The target is a DsrE family protein from a Chloroflexota bacterium, possibly one domain of it. Its binding site combines an exposed strand with a neighboring helical face, where hydrophobic side chains lie among arginines.

Target sequence: MSPPRVAPPAIVVLRRGPASERGWLGLRIALALGIGGGEVTVWLCGEGAGWALPLDARAWLGGDPGRDLDGLVDDVGAAVLVDRESLEAIGAGAAALRRGVVAAGPDEYARGLSRAAQVLAV

Starting minibinder: MILDFDGSKEDFKQLFEILLEYFEDNYEDNPPDFEELRKIFDFEFEDVDDDSEIMKFIEKIIEELMEFS

Structure prediction before any mutation:
Amino acid sequence: MSPPRVAPPAIVVLRRGPASERGWLGLRIALALGIGGGEVTVWLCGEGAGWALPLDARAWLGGDPGRDLDGLVDDVGAAVLVDRESLEAIGAGAAALRRGVVAAGPDEYARGLSRAAQVLAV
Amino acid sequence: MILDFDGSKEDFKQLFEILLEYFEDNYEDNPPDFEELRKIFDFEFEDVDDDSEIMKFIEKIIEELMEFS
Repeated sequence: MSPPRVAPPAIVVLRRGPASERGWLGLRIALALGIGGGEVTVWLCGEGAGWALPLDARAWLGGDPGRDLDGLVDDVGAAVLVDRESLEAIGAGAAALRRGVVAAGPDEYARGLSRAAQVLAV
Repeated sequence: MILDFDGSKEDFKQLFEILLEYFEDNYEDNPPDFEELRKIFDFEFEDVDDDSEIMKFIEKIIEELMEFS
């Protein structure tokens, strides 16, 4: 019925973590791209690996970043991947991951980059 | 396209254009006036001169775009 809508694939690389306003903005950008019809991958690395863990501060900056992560997984169907080395560097194990977040390595990252029409590092 | 977003005003402008591209493809029946949104962005962004205000301005634009999805 509706014509197919295939927005360009995008990967959003989040290097900034939950302590950063810009890290949260990165999540919102990824959510917006998915609402806009994009096939979205979120790659959490560096301090951004902190987004892969349960968040303690809900009203941070007047919002709830946990809801944005839930929206990425549940509403948009985004692939949310955390760099395994970055996760280890912040002292976390795979058992601590939020629902919907998957630990992944450099091969998954390289494939995401090679498929993406848009690469946004935040 | 590749954008390494470091928070400069030029990076925010490029980010805004990427977001509009995705939303223009999504709003077939009752699109917002994307040219008017661009004018608002250019005017408001010219007045914003610190990082916290830039982040709030971009967040407001994203929220308005999401309201049309």

The binder's opening strand pairs with target Ala117, Val119 and Ala121, while its first and third helices cover the surface around target Arg22 to Gly36. All structures and binding effects here are computed estimates, untested by experiment.

Each candidate is compared with the parent sequence, the best design so far, and only improvements are carried forward. Edited residues always belong to the binder.

## Candidate 1

Problem: Would you expect Phe5 to Tyr with Leu19 to Thr to help the binder engage the target?

Solution: No, they should hinder engagement severely, and the model cannot place the binder reliably. Loop residue Phe5 touches target Val122 in the parent, and first-helix Leu19 meets target Leu33. Adding hydroxyls at these nonpolar contacts may be costly, though neither edit is isolated.

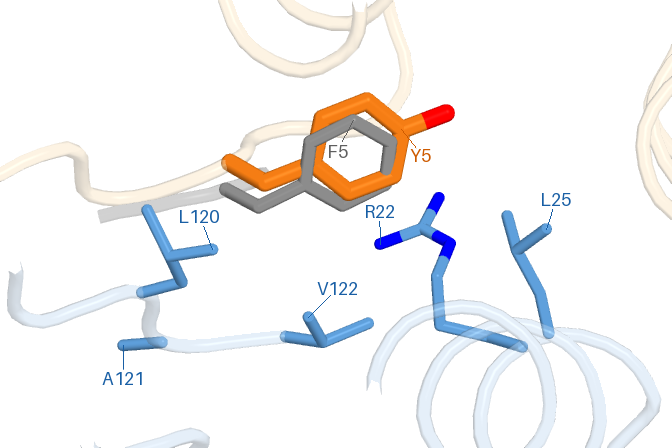
Phe5 to Tyr near target Leu120, Ala121 and Val122, with the old side chain gray, the new one orange and the target blue. Only one of the repeated predictions is pictured each time, with dashes for its possible hydrogen bonds; a bond that most other predictions lack is treated as absent in the text.

## Candidate 2

Problem: Is binding preserved with Gly7 to Gln and Phe23 to Val?

Solution: No, predicted binding is reduced, and the pose is uncertain. In the parent, loop residue Gly7 grazes target Arg22, and first-helix Phe23 rests against target Gly36. Valine may be too short to cover that spot, or glutamine may constrain the loop.

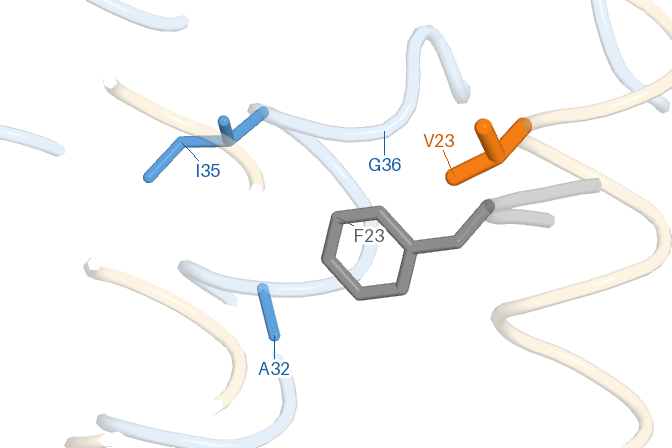
Phe23 to Val beside target Ala32, Ile35 and Gly36.

## Candidate 3

Problem: Do Asp4 to Glu and Glu59 to Asp weaken the interaction?

Solution: No, the modeled interaction is essentially unaffected. Strand position 4 keeps its salt bridge to target Arg15, and third-helix position 59 keeps its bridge to target Arg28 despite losing packing there. Both sites seem to accept either acid.

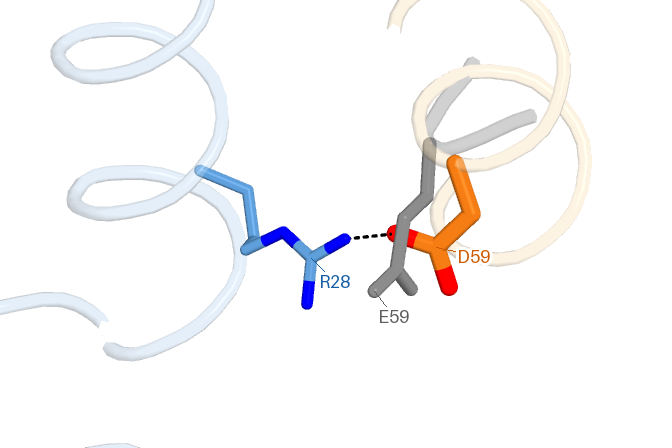
Glu59 to Asp at target Arg28, with the old binder laid onto the new pose.

## Candidate 4

Problem: Would you expect Gly7 to Ala with Met66 to Ala to help engagement?

Solution: No, predicted engagement seems unaffected. Position 7 still only brushes target Arg22. In the third helix, Met66 covers target Leu31, Ala32 and Ile35, whereas alanine just reaches Ile35. That packing may be dispensable, or offset by a new backbone hydrogen bond from binder Phe5 to target Arg22.

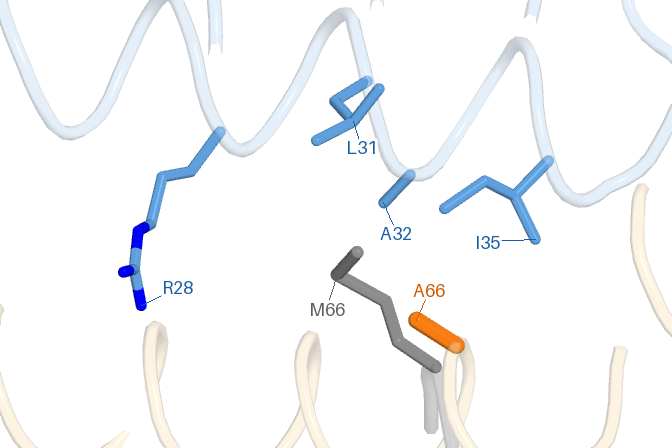
Met66 to Ala opposite target Leu31, Ala32 and Ile35.

## Candidate 5

Problem: Is binding preserved with Met1 to Val and Leu19 to Ile?

Solution: Yes, it is essentially preserved in the prediction. Val1 maintains the strand pairing, which uses backbone atoms, and adds contact with target Gln118. Position 19 stays hydrophobic, trading target Leu33 for Ala32.

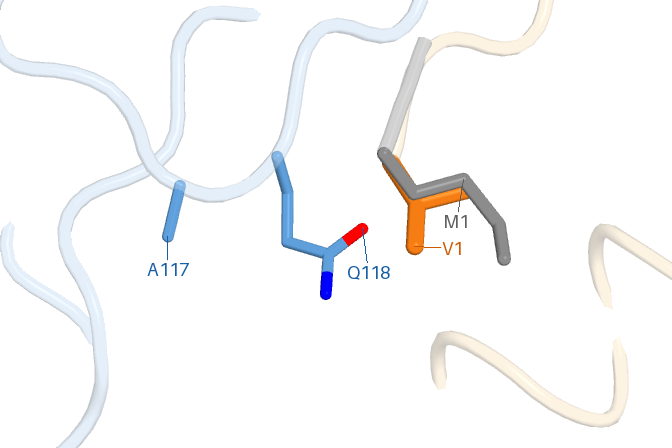
Met1 to Val beside target Ala117 and Gln118.

## Candidate 6

Problem: Do Ile2 to Tyr, Glu28 to Pro and Met66 to Phe weaken the interaction?

Solution: Yes, they are predicted to weaken it, leaving no dependable pose. The parent's strand residue Ile2 lies against target Val119, and its loop residue Glu28 forms a salt bridge with target Arg5. Proline removes that charge, while the new rings might crowd Val119 or the target patch around Ala32.

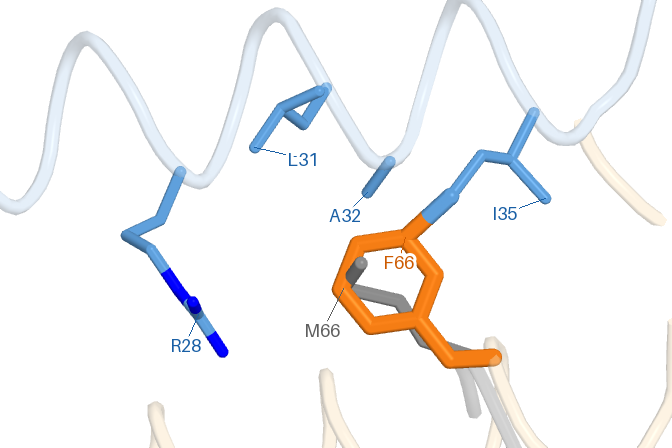
Met66 to Phe near target Leu31, Ala32 and Ile35.

## Candidate 7

Problem: Would you expect Tyr22 to Leu to help engagement?

Solution: No, modeled engagement stays about level. First-helix Tyr22 touches target Ala7, Pro8, Leu33, Gly38 and Gln118, and hydrogen-bonds to the Pro8 backbone. Leucine keeps Leu33 and adds Gly36, while binder Phe12 gains target Leu25. Hydrophobic contact apparently suffices here.

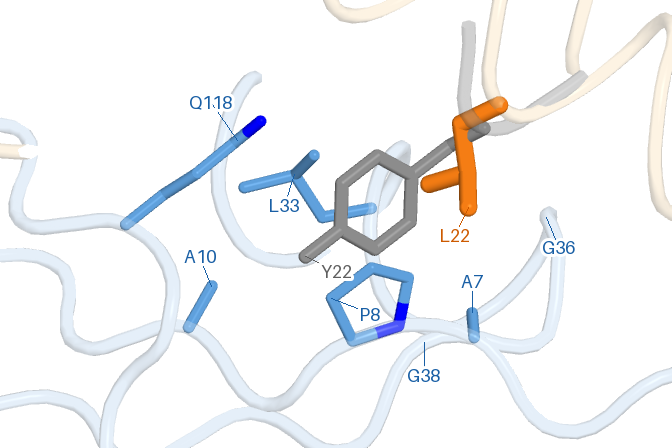
Tyr22 to Leu among target Pro8, Leu33, Gly36 and Gln118.

## Candidate 8

Problem: Is binding preserved with Met1 to Phe and Tyr22 to Phe?

Solution: No, it is expected to fall, and the binder's placement is unresolved. Phe22 cannot hydrogen-bond to target Pro8, but neither can the tolerated leucine. Suspicion therefore leans toward the ring at the strand's tip, although the pair cannot be separated.

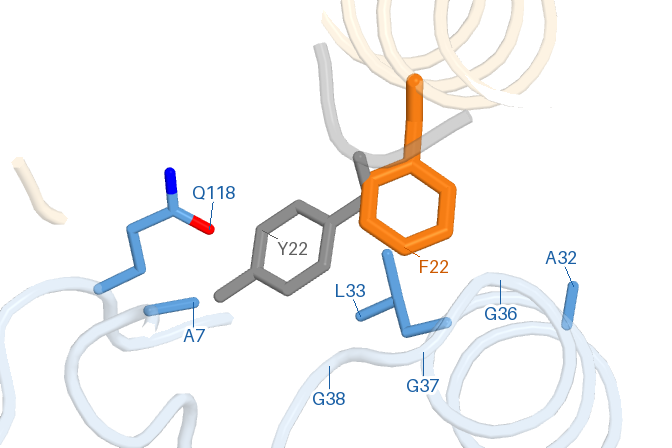
Tyr22 to Phe near target Ala7, Leu33 and Gln118.

## Candidate 9

Problem: Do Ile18 to Met and Asn26 to Gln weaken the interaction?

Solution: No, the modeled interaction tightens. First-helix position 18 moves from target Gln118 to Leu33, a natural partner for methionine, as binder Leu19 shifts from target Leu33 to Ile29. In the loop, Asn26 simply touches target Gly36, whereas the longer glutamine hydrogen-bonds to its backbone. Either edit could be responsible, and both enter the parent sequence.

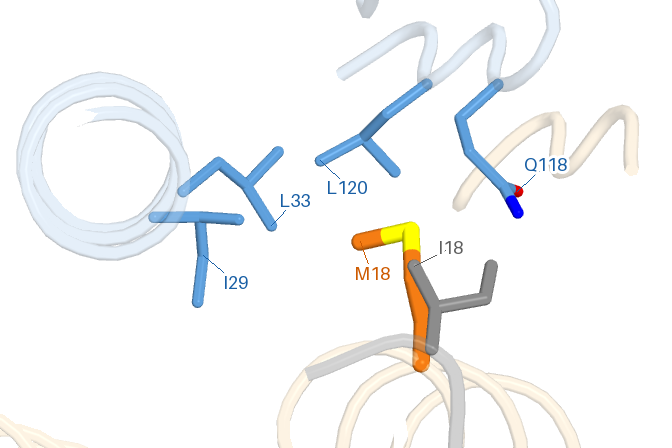
Ile18 to Met among target Ile29, Leu33, Gln118 and Leu120.

## Candidate 10

Problem: Would you expect Phe5 to Trp, Met55 to Phe and Met66 to Tyr to help engagement?

Solution: No, they should hinder it. Trp5 gains target Leu25 but loses Arg16 and Arg22. Third-helix position 55 exchanges target Glu21 and Arg22 for Trp24 and Arg28, and Tyr66 retains only target Ile35. The pose shifts, and binder Met18 loses target Leu33 while Tyr22 loses Ala7 and Pro8. The added bulk may displace the binder.

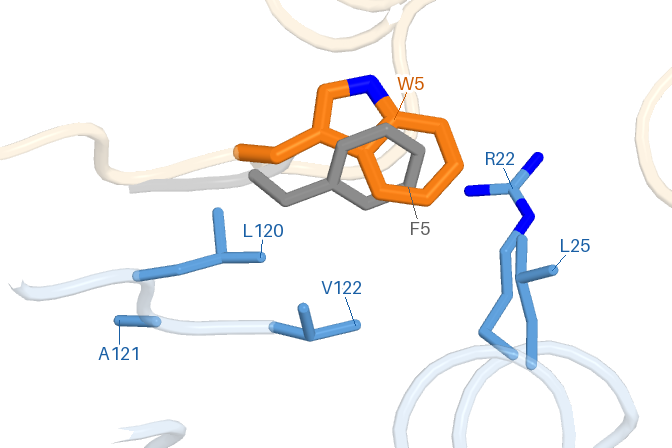
Phe5 to Trp near target Arg22, Leu25 and Val122.

## Candidate 11

Problem: Is binding preserved with Leu15 to Val and Met55 to Arg?

Solution: It is preserved and improved, by prediction. First-helix Val15 keeps leucine's contacts with target Ile29 and Leu120. Met55 lies against target Glu21, Arg22 and Leu25; arginine instead forms a salt bridge with Glu21 and stretches along Trp24, Leu25 and Arg28. These gains may outweigh repulsion from Arg28, though credit belongs to the pair. Both edits are kept.

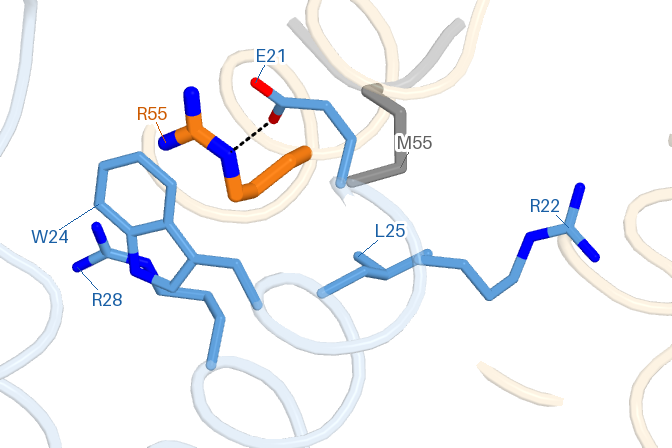
Met55 to Arg amid target Glu21, Trp24, Leu25 and Arg28.

## Candidate 12

Problem: Do Leu3 to Met and Arg55 to Ile weaken the interaction?

Solution: No, the computed interaction barely changes. Met3 preserves the strand pairing and contact with target Leu120. Ile55 touches target Glu21 and Leu25, shedding both the salt bridge and the like-charge approach to Arg28. Those effects may cancel, so the bridge does not look essential.

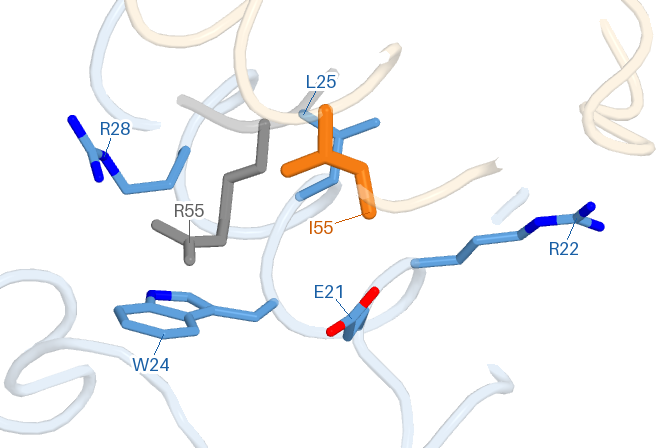
Arg55 to Ile near target Glu21, Leu25 and Arg28.

## Candidate 13

Problem: Would you expect Asp51 to Glu to help engagement?

Solution: Yes, it should help greatly. Both acids form a salt bridge from the third helix to target Arg22. With glutamate, binder Asp6 regains a backbone hydrogen bond to Arg22 and Ile62 gains target Ile29, while Leu19 loses target Ala32 and Leu33. The extra reach may let the helix settle better, but the contacts do not fully explain so large a gain. Glu51 joins the parent sequence.

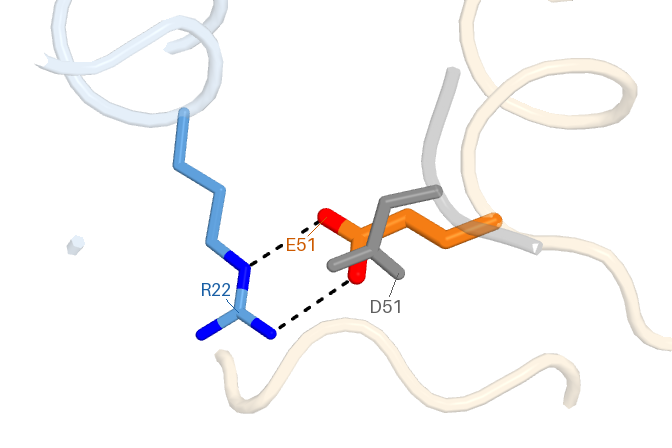
Asp51 to Glu at target Arg22, with the old binder laid onto the new pose.

## Candidate 14

Problem: Is binding preserved with Gly7 to Pro, Phe12 to Met and Glu59 to Gln?

Solution: No, predicted binding drops sharply, and no trustworthy complex emerges. Proline restricts the loop near target Arg22, methionine replaces a first-helix ring resting on target Leu25, and glutamine forfeits the salt bridge to target Arg28. Any of these could contribute.

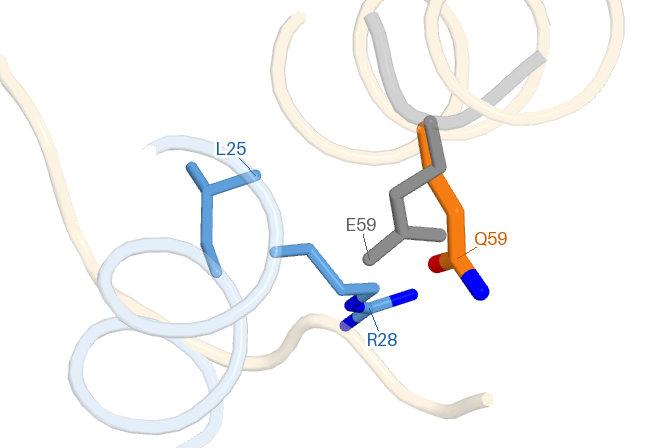
Glu59 to Gln near target Leu25 and Arg28, with the variant laid onto the earlier design's pose.

## Candidate 15

Problem: Do Met1 to Lys, Tyr22 to Ser and Ile62 to Lys weaken the interaction?

Solution: Yes, the prediction is much weaker, with no settled pose. Lys1 adds charge at the strand's tip, and Ser22 lacks the bulk tyrosine and leucine bring to target Leu33. Third-helix Ile62 nestles against target Arg28, Ile29 and Ala32, a plausibly hostile setting for lysine. The individual costs are unknown.

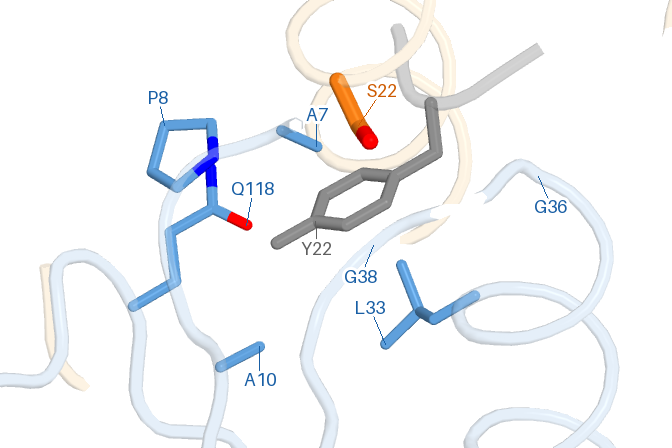
Tyr22 to Ser near target Pro8, Leu33 and Gln118.

## Candidate 16

Problem: Would you expect Met1 to Ser, Glu59 to Met and Glu63 to Asp to help engagement?

Solution: Yes, together they should help. Ser1 keeps the strand pairing and hydrogen-bonds to target Gln118, previously reached through the backbone. Met59 spreads over target Trp24, Leu25 and Arg28, giving up a salt bridge but removing an acid near target Glu21. One turn along, Asp63 bridges to Arg28, where the parent's Glu63 has no stable contact. This division of packing and charge may explain the gain, and all three edits are kept.

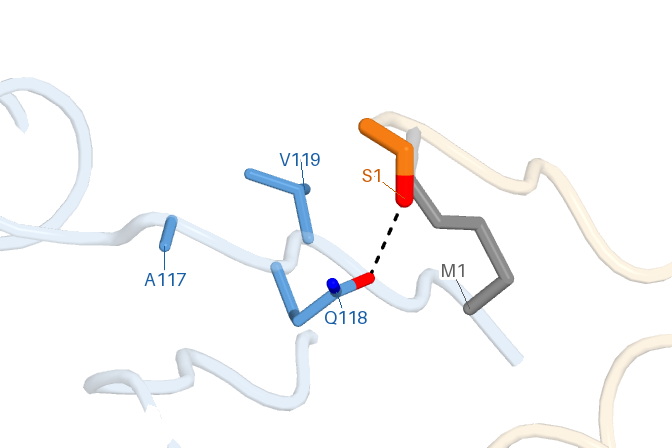
Met1 to Ser beside target Ala117, Gln118 and Val119.

## What the target wants

Candidate 16 is the best design, with a confidently modeled interface and predicted binding far above the start. It carries Ser1, Val15, Met18, Gln26, Glu51, Arg55, Met59 and Asp63.

Final sequence: SILDFDGSKEDFKQVFEMLLEYFEDQYEDNPPDFEELRKIFDFEFEDVDDESEIRKFIMKIIDELMEFS

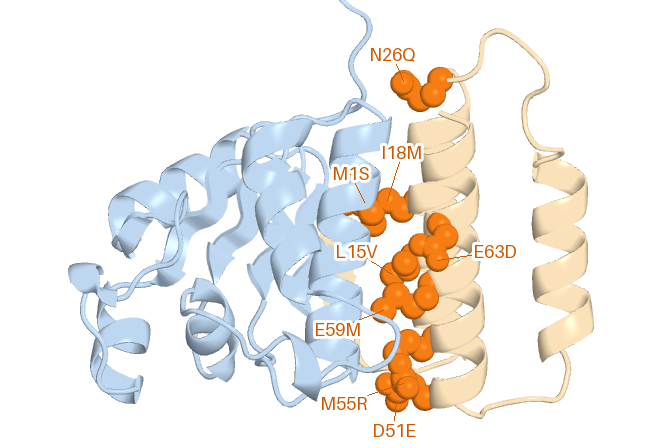
The final complex, with the target pale blue, the binder pale orange and side chains that differ from the start as orange spheres.

The predictions favor backbone pairing from binder positions 1, 3 and 5 to target Ala117, Val119 and Ala121. They favor hydrophobic side chains at binder positions 5, 12, 15, 18, 22, 23, 59 and 62, covering the target from Trp24 to Gly36, with Gln26 bonding to the Gly36 backbone.

Acids at binder positions 4, 51 and 63 suit target Arg15, Arg22 and Arg28. Glutamate over aspartate at 51 is the only improvement traced to a single edit. Position 55 accepts arginine or isoleucine, and 66 tolerates alanine.

The predictions discourage several new aromatic rings at once, prolines in the contacting loops, and polar or charged replacements at 19, 22 and 62. These cautions come from combined edits, so each remains tentative.